How does a nanobody grip a helical surface where greasy side chains lie among charged ones? That is the problem posed by this site on a polymerase beta nucleotidyltransferase domain-containing protein from Candidatus Collierbacteria. Covering nonpolar groups is generally favorable, but burying a charge without a partner is costly. All structures and outcomes here come from computer models, and none has been checked at the bench.

Target sequence: MDARLLSKIKRIIDPIRPRGFKIFMFGSRVRGDNRRYSDIDLGIEGKDRLPIKNHLDLVSAFEDSDLPFKVDIVDFTTVTDKFKLKAKENIIEI

Starting nanobody: QVQLQESGGGLVQAGGSLRLSCAASGNVSSRDGYGWYRQAPGKEREFVAAIDYLGITYYADSVKGRFTISRDNAKNTVYLQMNSLKPEDTAVYYCASESSQYWGQGTQVTVSS

Computed backbone of the complex, before any changes:
Amino acid sequence: MDARLLSKIKRIIDPIRPRGFKIFMFGSRVRGDNRRYSDIDLGIEGKDRLPIKNHLDLVSAFEDSDLPFKVDIVDFTTVTDKFKLKAKENIIEI
Amino acid sequence: QVQLQESGGGLVQAGGSLRLSCAASGNVSSRDGYGWYRQAPGKEREFVAAIDYLGITYYADSVKGRFTISRDNAKNTVYLQMNSLKPEDTAVYYCASESSQYWGQGTQVTVSS
């Protein structure tokens, strides 16, 4: 995992980090089977669904950033249990 | 992947009204929330309004009581009704969704004094 990429992601998130939510990277970039330009998958999980403004602010921040990758932001309260179990096999906390 | 297209902007006198539309296409979900951001020349993009999948709305303080966000899930369209417009509302308006990836061209709103 590229330490510079992780540092950039944390820098984008930290000013707008929602209270009470865990944020983690999952998917191919964590498993190590990603393509060079693959999407970055970020999972967000709290007790309840992430409020819409917090979600949109995260989307907006990544869109306005200099990261050359699409960042998918997935609220884990909205996914199936099967998806959640599979994704959490390999994560990197952010 | 969801694509968003803004429309409905234009030139209006202060005190006037405009209705912006945001048409969503592609892999659209009824469980997505949507919002509006705006950017004036020389300023950073700022939040305007949002509506979640349950229809609960949120507004920036500067637009509360004047702007109303709404959605029509049958048409996959989100609206921003802008009343009592001020010159300070002049900006390019952009819509966003939980699933959108890139800012579009936006729609220009110009409020003359």

Numbering runs sequentially along each chain, without an antibody scheme, and substitutions always refer to the binder. Initially, binder framework residues Y37, F47 and W103 lie along the target helix spanning I52 to D64, while binder R45 forms a salt bridge with target D64. The CDR loops add contacts with the helix and with target loop residues R49 and K70. Each trial is compared with the parent sequence, the best design up to that point.

## Trial 1: D52E/Y102F

What happens when D52E lengthens a CDR2 acid and Y102F removes a CDR3 hydroxyl?

Result: The variant is predicted to bind more weakly, so the parent sequence stays. Binder E52 rests against target I52, as the aspartate does. F102 keeps the backbone hydrogen bond to target E63 but loses the tyrosine's packing there. That loss may matter, though the two substitutions cannot be judged separately.

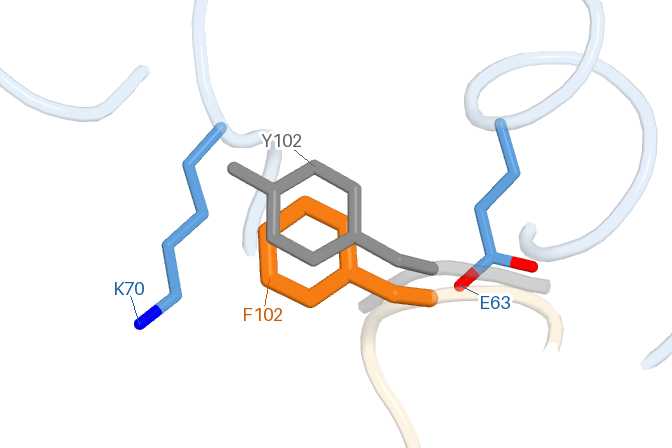
Y102F near target E63 and K70, with the old side chain gray, the new one orange and target residues blue. In every panel, a dashed line is a polar contact in that particular model; the discussion ignores those that don't recur across predictions.

## Trial 2: E98T

What follows from E98T, which trades a CDR3 acid for a short, neutral side chain?

Result: This design is expected to be a stronger binder and becomes the parent sequence. Binder E98 has a salt bridge to target R49, a hydrogen bond to H55 and packing with I52 and H55. Threonine gives up the polar bonds and nestles against target H55 and L56.

Elsewhere, target R49 loses its hydrogen bond to the backbone of binder R31 but gains a salt bridge with binder D52 and contact with binder L54. Binder Y58 also meets target K53. Threonine's methyl group probably suits the leucine surface, while R49 finds another acid to pair with.

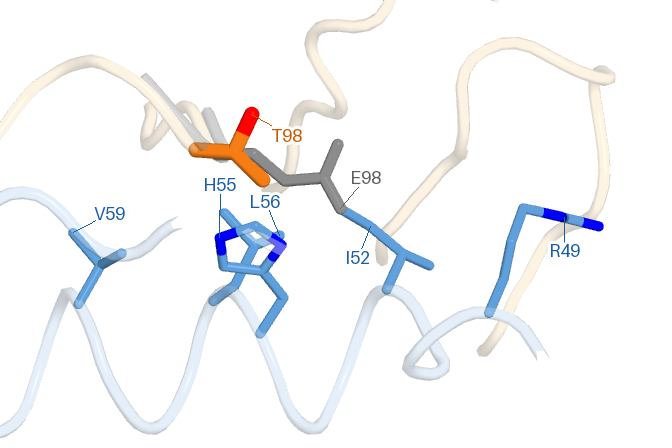
E98T with target R49, I52, H55, L56 and V59.

## Trial 3: Y53S/I56T

How does CDR2 respond to the smaller, more polar side chains of Y53S/I56T?

Result: Predicted binding is about the same, and the parent sequence is retained. Binder S53 hydrogen-bonds to target R49 where tyrosine lies against it. I56 only grazes target R49 and I52, and T56 makes no lasting contact. Binder D52 and L54 both lose their hold on target R49, so the new hydrogen bond may merely offset the losses.

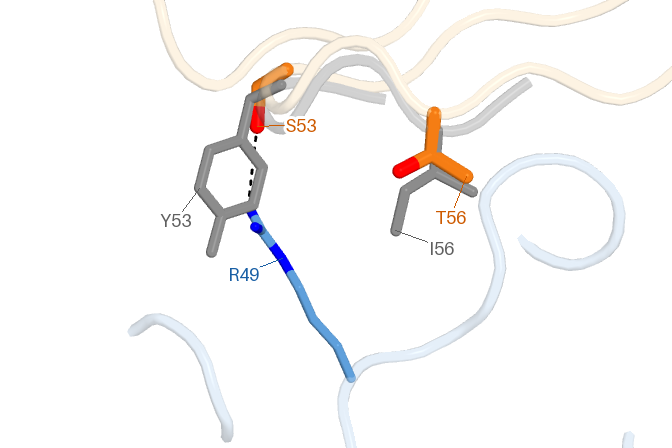
Y53S/I56T beside target R49.

## Trial 4: R31K/S100L

What comes of R31K, which keeps a positive charge in CDR1, together with S100L, which adds a nonpolar group to CDR3?

Result: The pair is predicted to bind more tightly and is carried forward. Binder residue 31 just brushes target T78, whether arginine or lysine. S100 scarcely reaches target V59 and E63, whereas leucine settles against both. Covering the valine and the glutamate's hydrocarbon stem is a plausible source of the gain, although S100L is not tried alone.

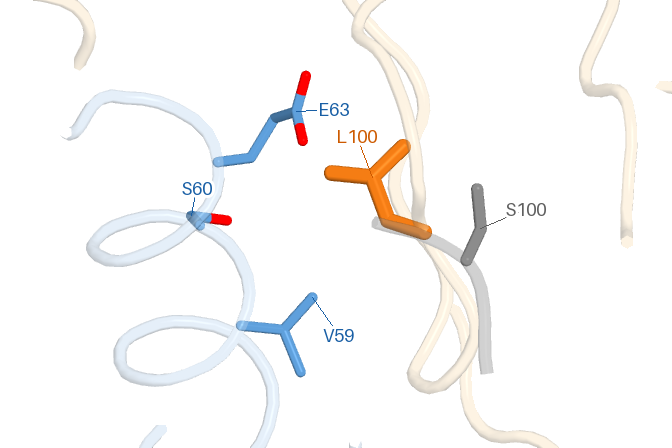
S100L with target V59, S60 and E63.

## Trial 5: I56V/Y58K

What is the effect of I56V/Y58K, which trims one CDR2 side chain and replaces an aromatic ring with lysine?

Result: A stronger binder is expected, and both substitutions join the parent sequence. Binder V56 keeps a faint contact with target I52 and loses the one with R49. Y58 covers target P51, I52 and K53, while K58 meets only K53. With less packing and two lysines close together, the contacts do not explain the improvement.

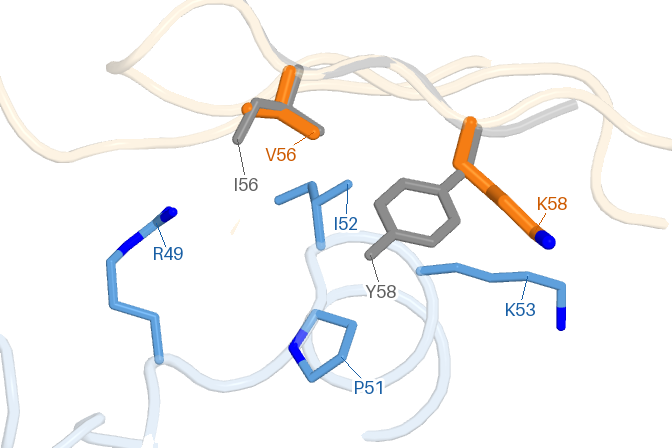
I56V/Y58K with target R49, P51, I52 and K53.

## Trial 6: Y34R/Y102W

What if Y34R brings a charge into CDR1 while Y102W enlarges a CDR3 ring?

Result: The variant is predicted to bind much more weakly and is set aside. In the parent sequence, Y34 lightly touches target I52 and L56, and Y102 now only skims target E63. The variant cannot be placed reliably, so its contacts are unknown. Light contact evidently does not guarantee that positions can change freely; these tyrosines might help shape their loops.

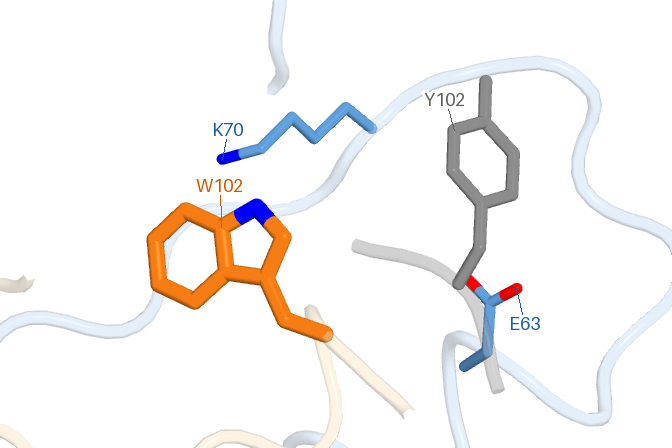
Y102W near target E63 and K70, with the variant laid onto the earlier design's pose.

## Trial 7: A50V

What do the two extra carbons of A50V do in CDR2?

Result: A far weaker binder is expected, and alanine stays. Binder A50 sits directly against target I52, and with valine no dependable binding arrangement emerges. Valine matches isoleucine in chemistry, so the likely problem is space: a methyl group fits where a branched side chain may not.

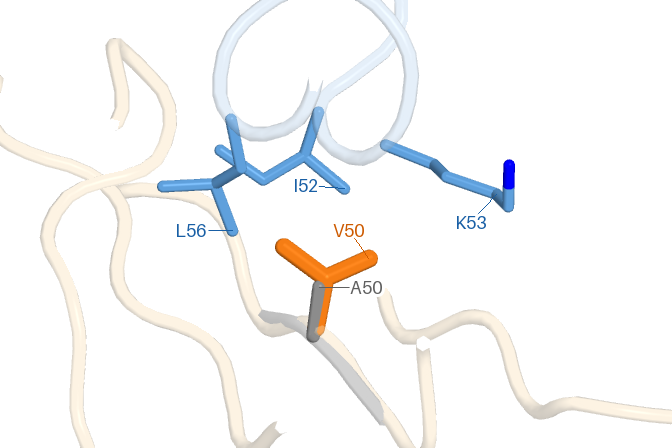
A50V near target I52, K53 and L56, with the variant laid onto the earlier design's pose.

## Trial 8: Y53W/T98Y

How does Y53W/T98Y fare, with larger aromatic groups in CDR2 and CDR3?

Result: It is predicted to bind far more weakly and is dropped. Binder Y53 lies against target R49 and T78, but tryptophan finds no stable contact. Y98 exchanges threonine's fit against target H55 and L56 for glancing contacts with H55 and I73. The nanobody shifts, and its L54 leaves target R49, suggesting that the original arrangement cannot hold the added bulk.

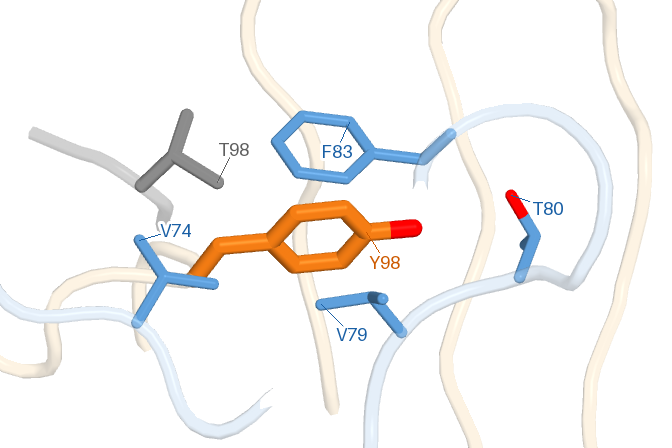
T98Y with target V74, V79, T80 and F83, with the old binder laid onto the new pose.

## Trial 9: G33V/Y102L

What results from G33V in CDR1 and Y102L in CDR3, both introducing branched hydrocarbons?

Result: Predicted binding is much weaker, leaving the parent sequence unchanged. Binder V33 presses against target I52 and L56, which glycine hardly reaches, and binder K58 also gains contact with target I52. Residue 102 still only skims target E63.

However, binder K31 loses the hydrogen bond it makes to the backbone of target T78 in the parent sequence. Binder L54 parts from target R49, and binder L100 from target V59. Valine may act as a wedge, gaining local contact at the expense of both edges, though Y102L could contribute.

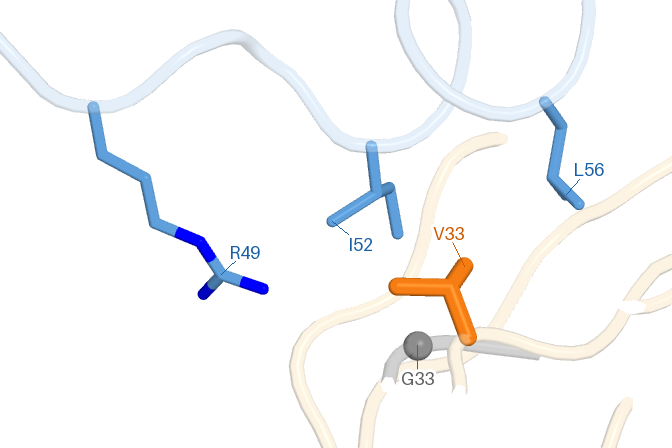
G33V with target R49, I52 and L56.

## Trial 10: K31N/L54D

What happens when K31N removes a positive charge from CDR1 and L54D adds a negative one to CDR2?

Result: This variant is expected to be a much weaker binder and is not kept. Binder K31 hydrogen-bonds to the target T78 backbone, and L54 leans on target R49. The variant has no trustworthy placement. An acid near arginine looks attractive, but it would sit close to binder D52 and sacrifice leucine's nonpolar surface. Asparagine may also be too short to reach target T78.

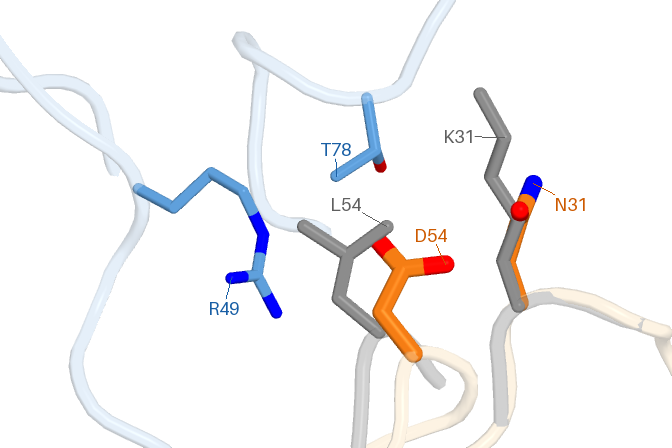
K31N/L54D near target R49 and T78, with the variant laid onto the earlier design's pose.

## Trial 11: Y34L/Y102F

How does the design respond when Y34L/Y102F makes a CDR1 and a CDR3 position purely nonpolar?

Result: Much weaker binding is predicted, so both tyrosines remain. Their contacts are slight, Y34 with target I52 and L56 and Y102 with target E63, yet replacing them leaves the complex unresolved. The contacts do not account for so large an effect. Every variant at binder position 102 fares worse, but always alongside another substitution.

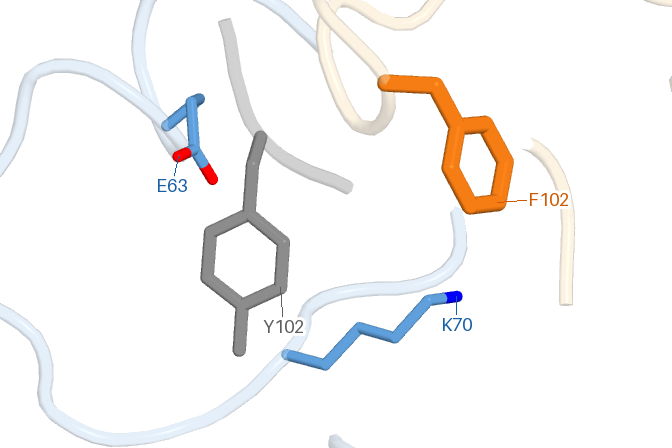
Y102F near target E63 and K70, with the variant laid onto the earlier design's pose.

## Trial 12: G35T/D52V

What follows when G35T adds a side chain in CDR1 and D52V removes a CDR2 charge?

Result: The design is predicted to bind far more weakly and is discarded. Binder G35 grazes target L56, while D52 pairs with target R49 and touches target I52. No convincing complex forms in the model. Valine cannot supply the salt bridge, and threonine may crowd the leucine; either could be responsible.

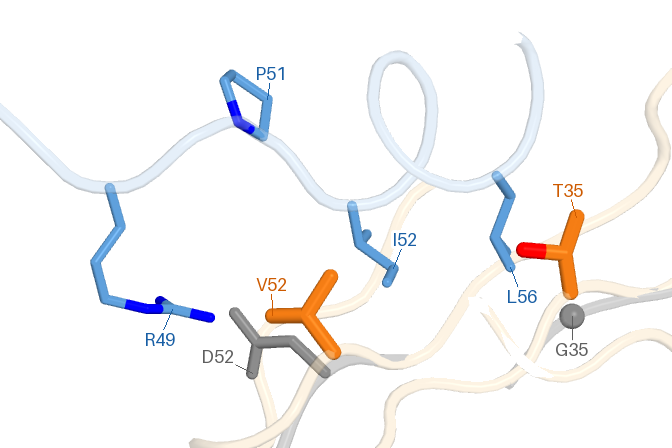
G35T/D52V near target R49, P51, I52 and L56, with the variant laid onto the earlier design's pose.

## Trial 13: D52I/V56W

What does the additional hydrophobic surface of D52I/V56W do in CDR2?

Result: The expected binder is far weaker, and the parent sequence stands. Both binder positions border target I52, V56 only marginally, but the variant's placement is uncertain. Isoleucine cannot balance target R49 as aspartate does, and tryptophan may be too bulky.

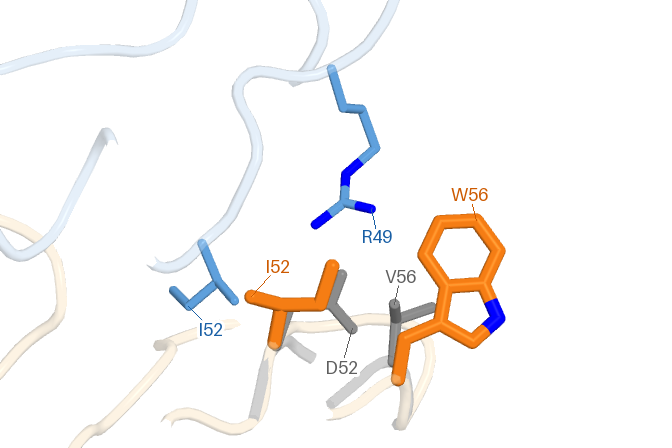
D52I/V56W near target R49 and I52, with the variant laid onto the earlier design's pose.

## Trial 14: Q101T

What is the effect of Q101T, a swap between neutral polar residues in CDR3?

Result: Binding is predicted to be much weaker, so glutamine is kept. Binder Q101 lies against target K70, and the threonine variant has no reliable orientation. A shorter side chain, branched next to the backbone, may miss the lysine or distort the loop.

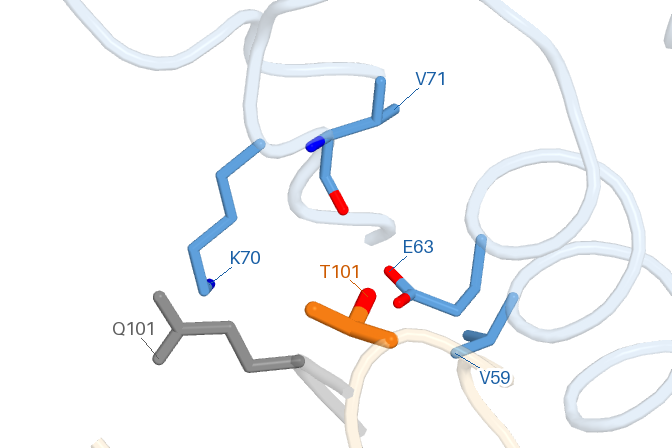
Q101T near target V59, E63, K70 and V71, with the variant laid onto the earlier design's pose.

## Trial 15: Y53F/T98R

What if Y53F removes a CDR2 hydroxyl while T98R puts a long, positive side chain in CDR3?

Result: The pair is expected to make a much weaker binder and is not adopted. The nanobody docks differently. Its F53 has no persistent contact, where tyrosine meets target R49 and T78, and residue 98 moves from target H55 and L56 to V74. As in trial 8, a large residue at 98 may displace the binder, but position 53 changes in both trials too.

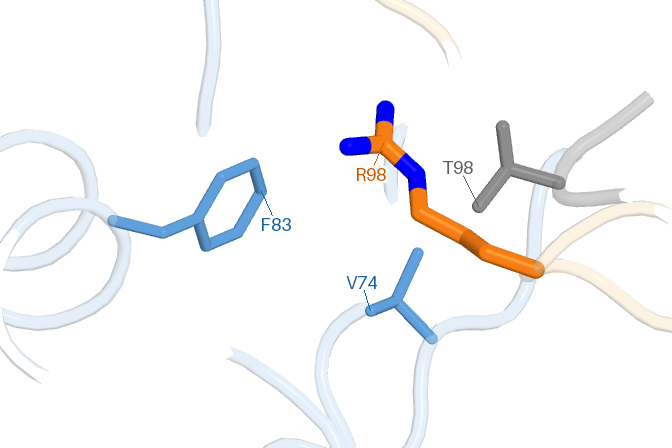
T98R with target V74 and F83, with the old binder laid onto the new pose.

## Trial 16: D52F/T98Y

How does D52F/T98Y fare, introducing one ring in CDR2 and another in CDR3?

Result: It is predicted to bind much more weakly, and the parent sequence is retained. Binder D52 normally meets target R49 and I52, and T98 fits against target H55 and L56. The variant yields no credible arrangement, perhaps because it combines a lost salt bridge with crowding at the helix.

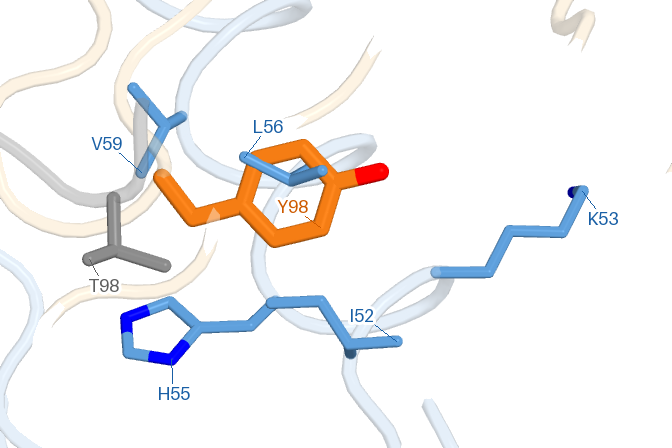
T98Y near target I52, K53, H55, L56 and V59, with the variant laid onto the earlier design's pose.

## Trial 17: I51Y

What happens when I51Y replaces a CDR2 isoleucine with an aromatic residue?

Result: A far weaker binder is expected, so isoleucine stays. Binder I51 has only a slight contact with target I52, yet the variant cannot be positioned with confidence. The contacts offer no explanation. This side chain usually points into a nanobody's core, where tyrosine could disturb CDR2.

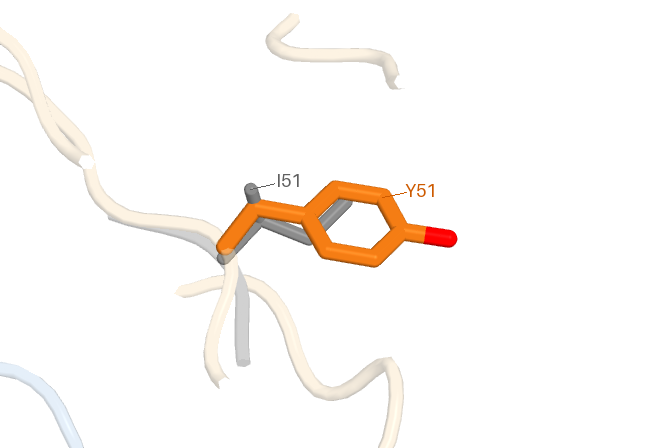
I51Y, with the variant laid onto the earlier design's pose and no target residue close enough to draw.

## What this target wants

The best design comes from trial 5 and carries R31K/I56V/Y58K/E98T/S100L. It is predicted to bind much more tightly than the starting nanobody, with a confidently modelled interface.

Final sequence: QVQLQESGGGLVQAGGSLRLSCAASGNVSSKDGYGWYRQAPGKEREFVAAIDYLGVTKYADSVKGRFTISRDNAKNTVYLQMNSLKPEDTAVYYCASTSLQYWGQGTQVTVSS

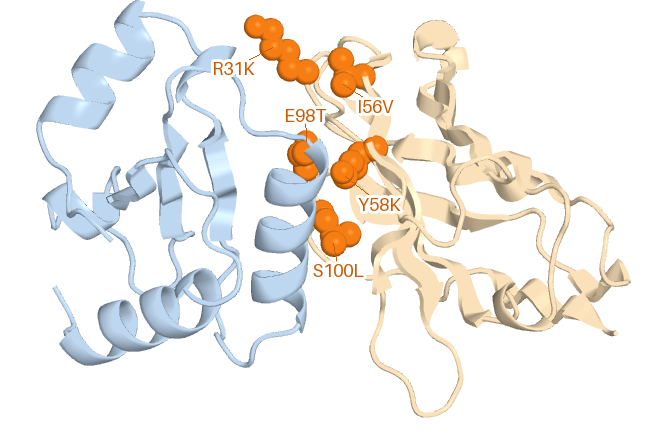
The final complex, with the target pale blue, the binder pale orange and side chains that differ from the start as orange spheres.

The predictions favor compact side chains against the helix: binder A50 at target I52, and T98 at target H55 and L56. Further along, binder L100 covers target V59 and E63, and Q101 reaches target K70. Around target R49, they favor an aspartate at binder position 52, supported by Y53 and L54, with binder K31 bonding to the nearby target T78 backbone.

The framework, never varied here, also carries the interface. Binder Y37 hydrogen-bonds to target L56 and D57, and F47 joins K58 against target K53. Binder R45 and W103 engage target D64, with the tryptophan also covering target S60 and E63.

The clearest substitutions to avoid are A50V, I51Y and Q101T, each predicted to weaken binding greatly on its own. Paired substitutions also argue, less directly, against bulk at binder position 98, nonpolar residues at 52, and replacing G33, G35, Y34 or Y102. Overall, the models favor a close fit along the helix, with charged partners for target R49 and D64 at either end.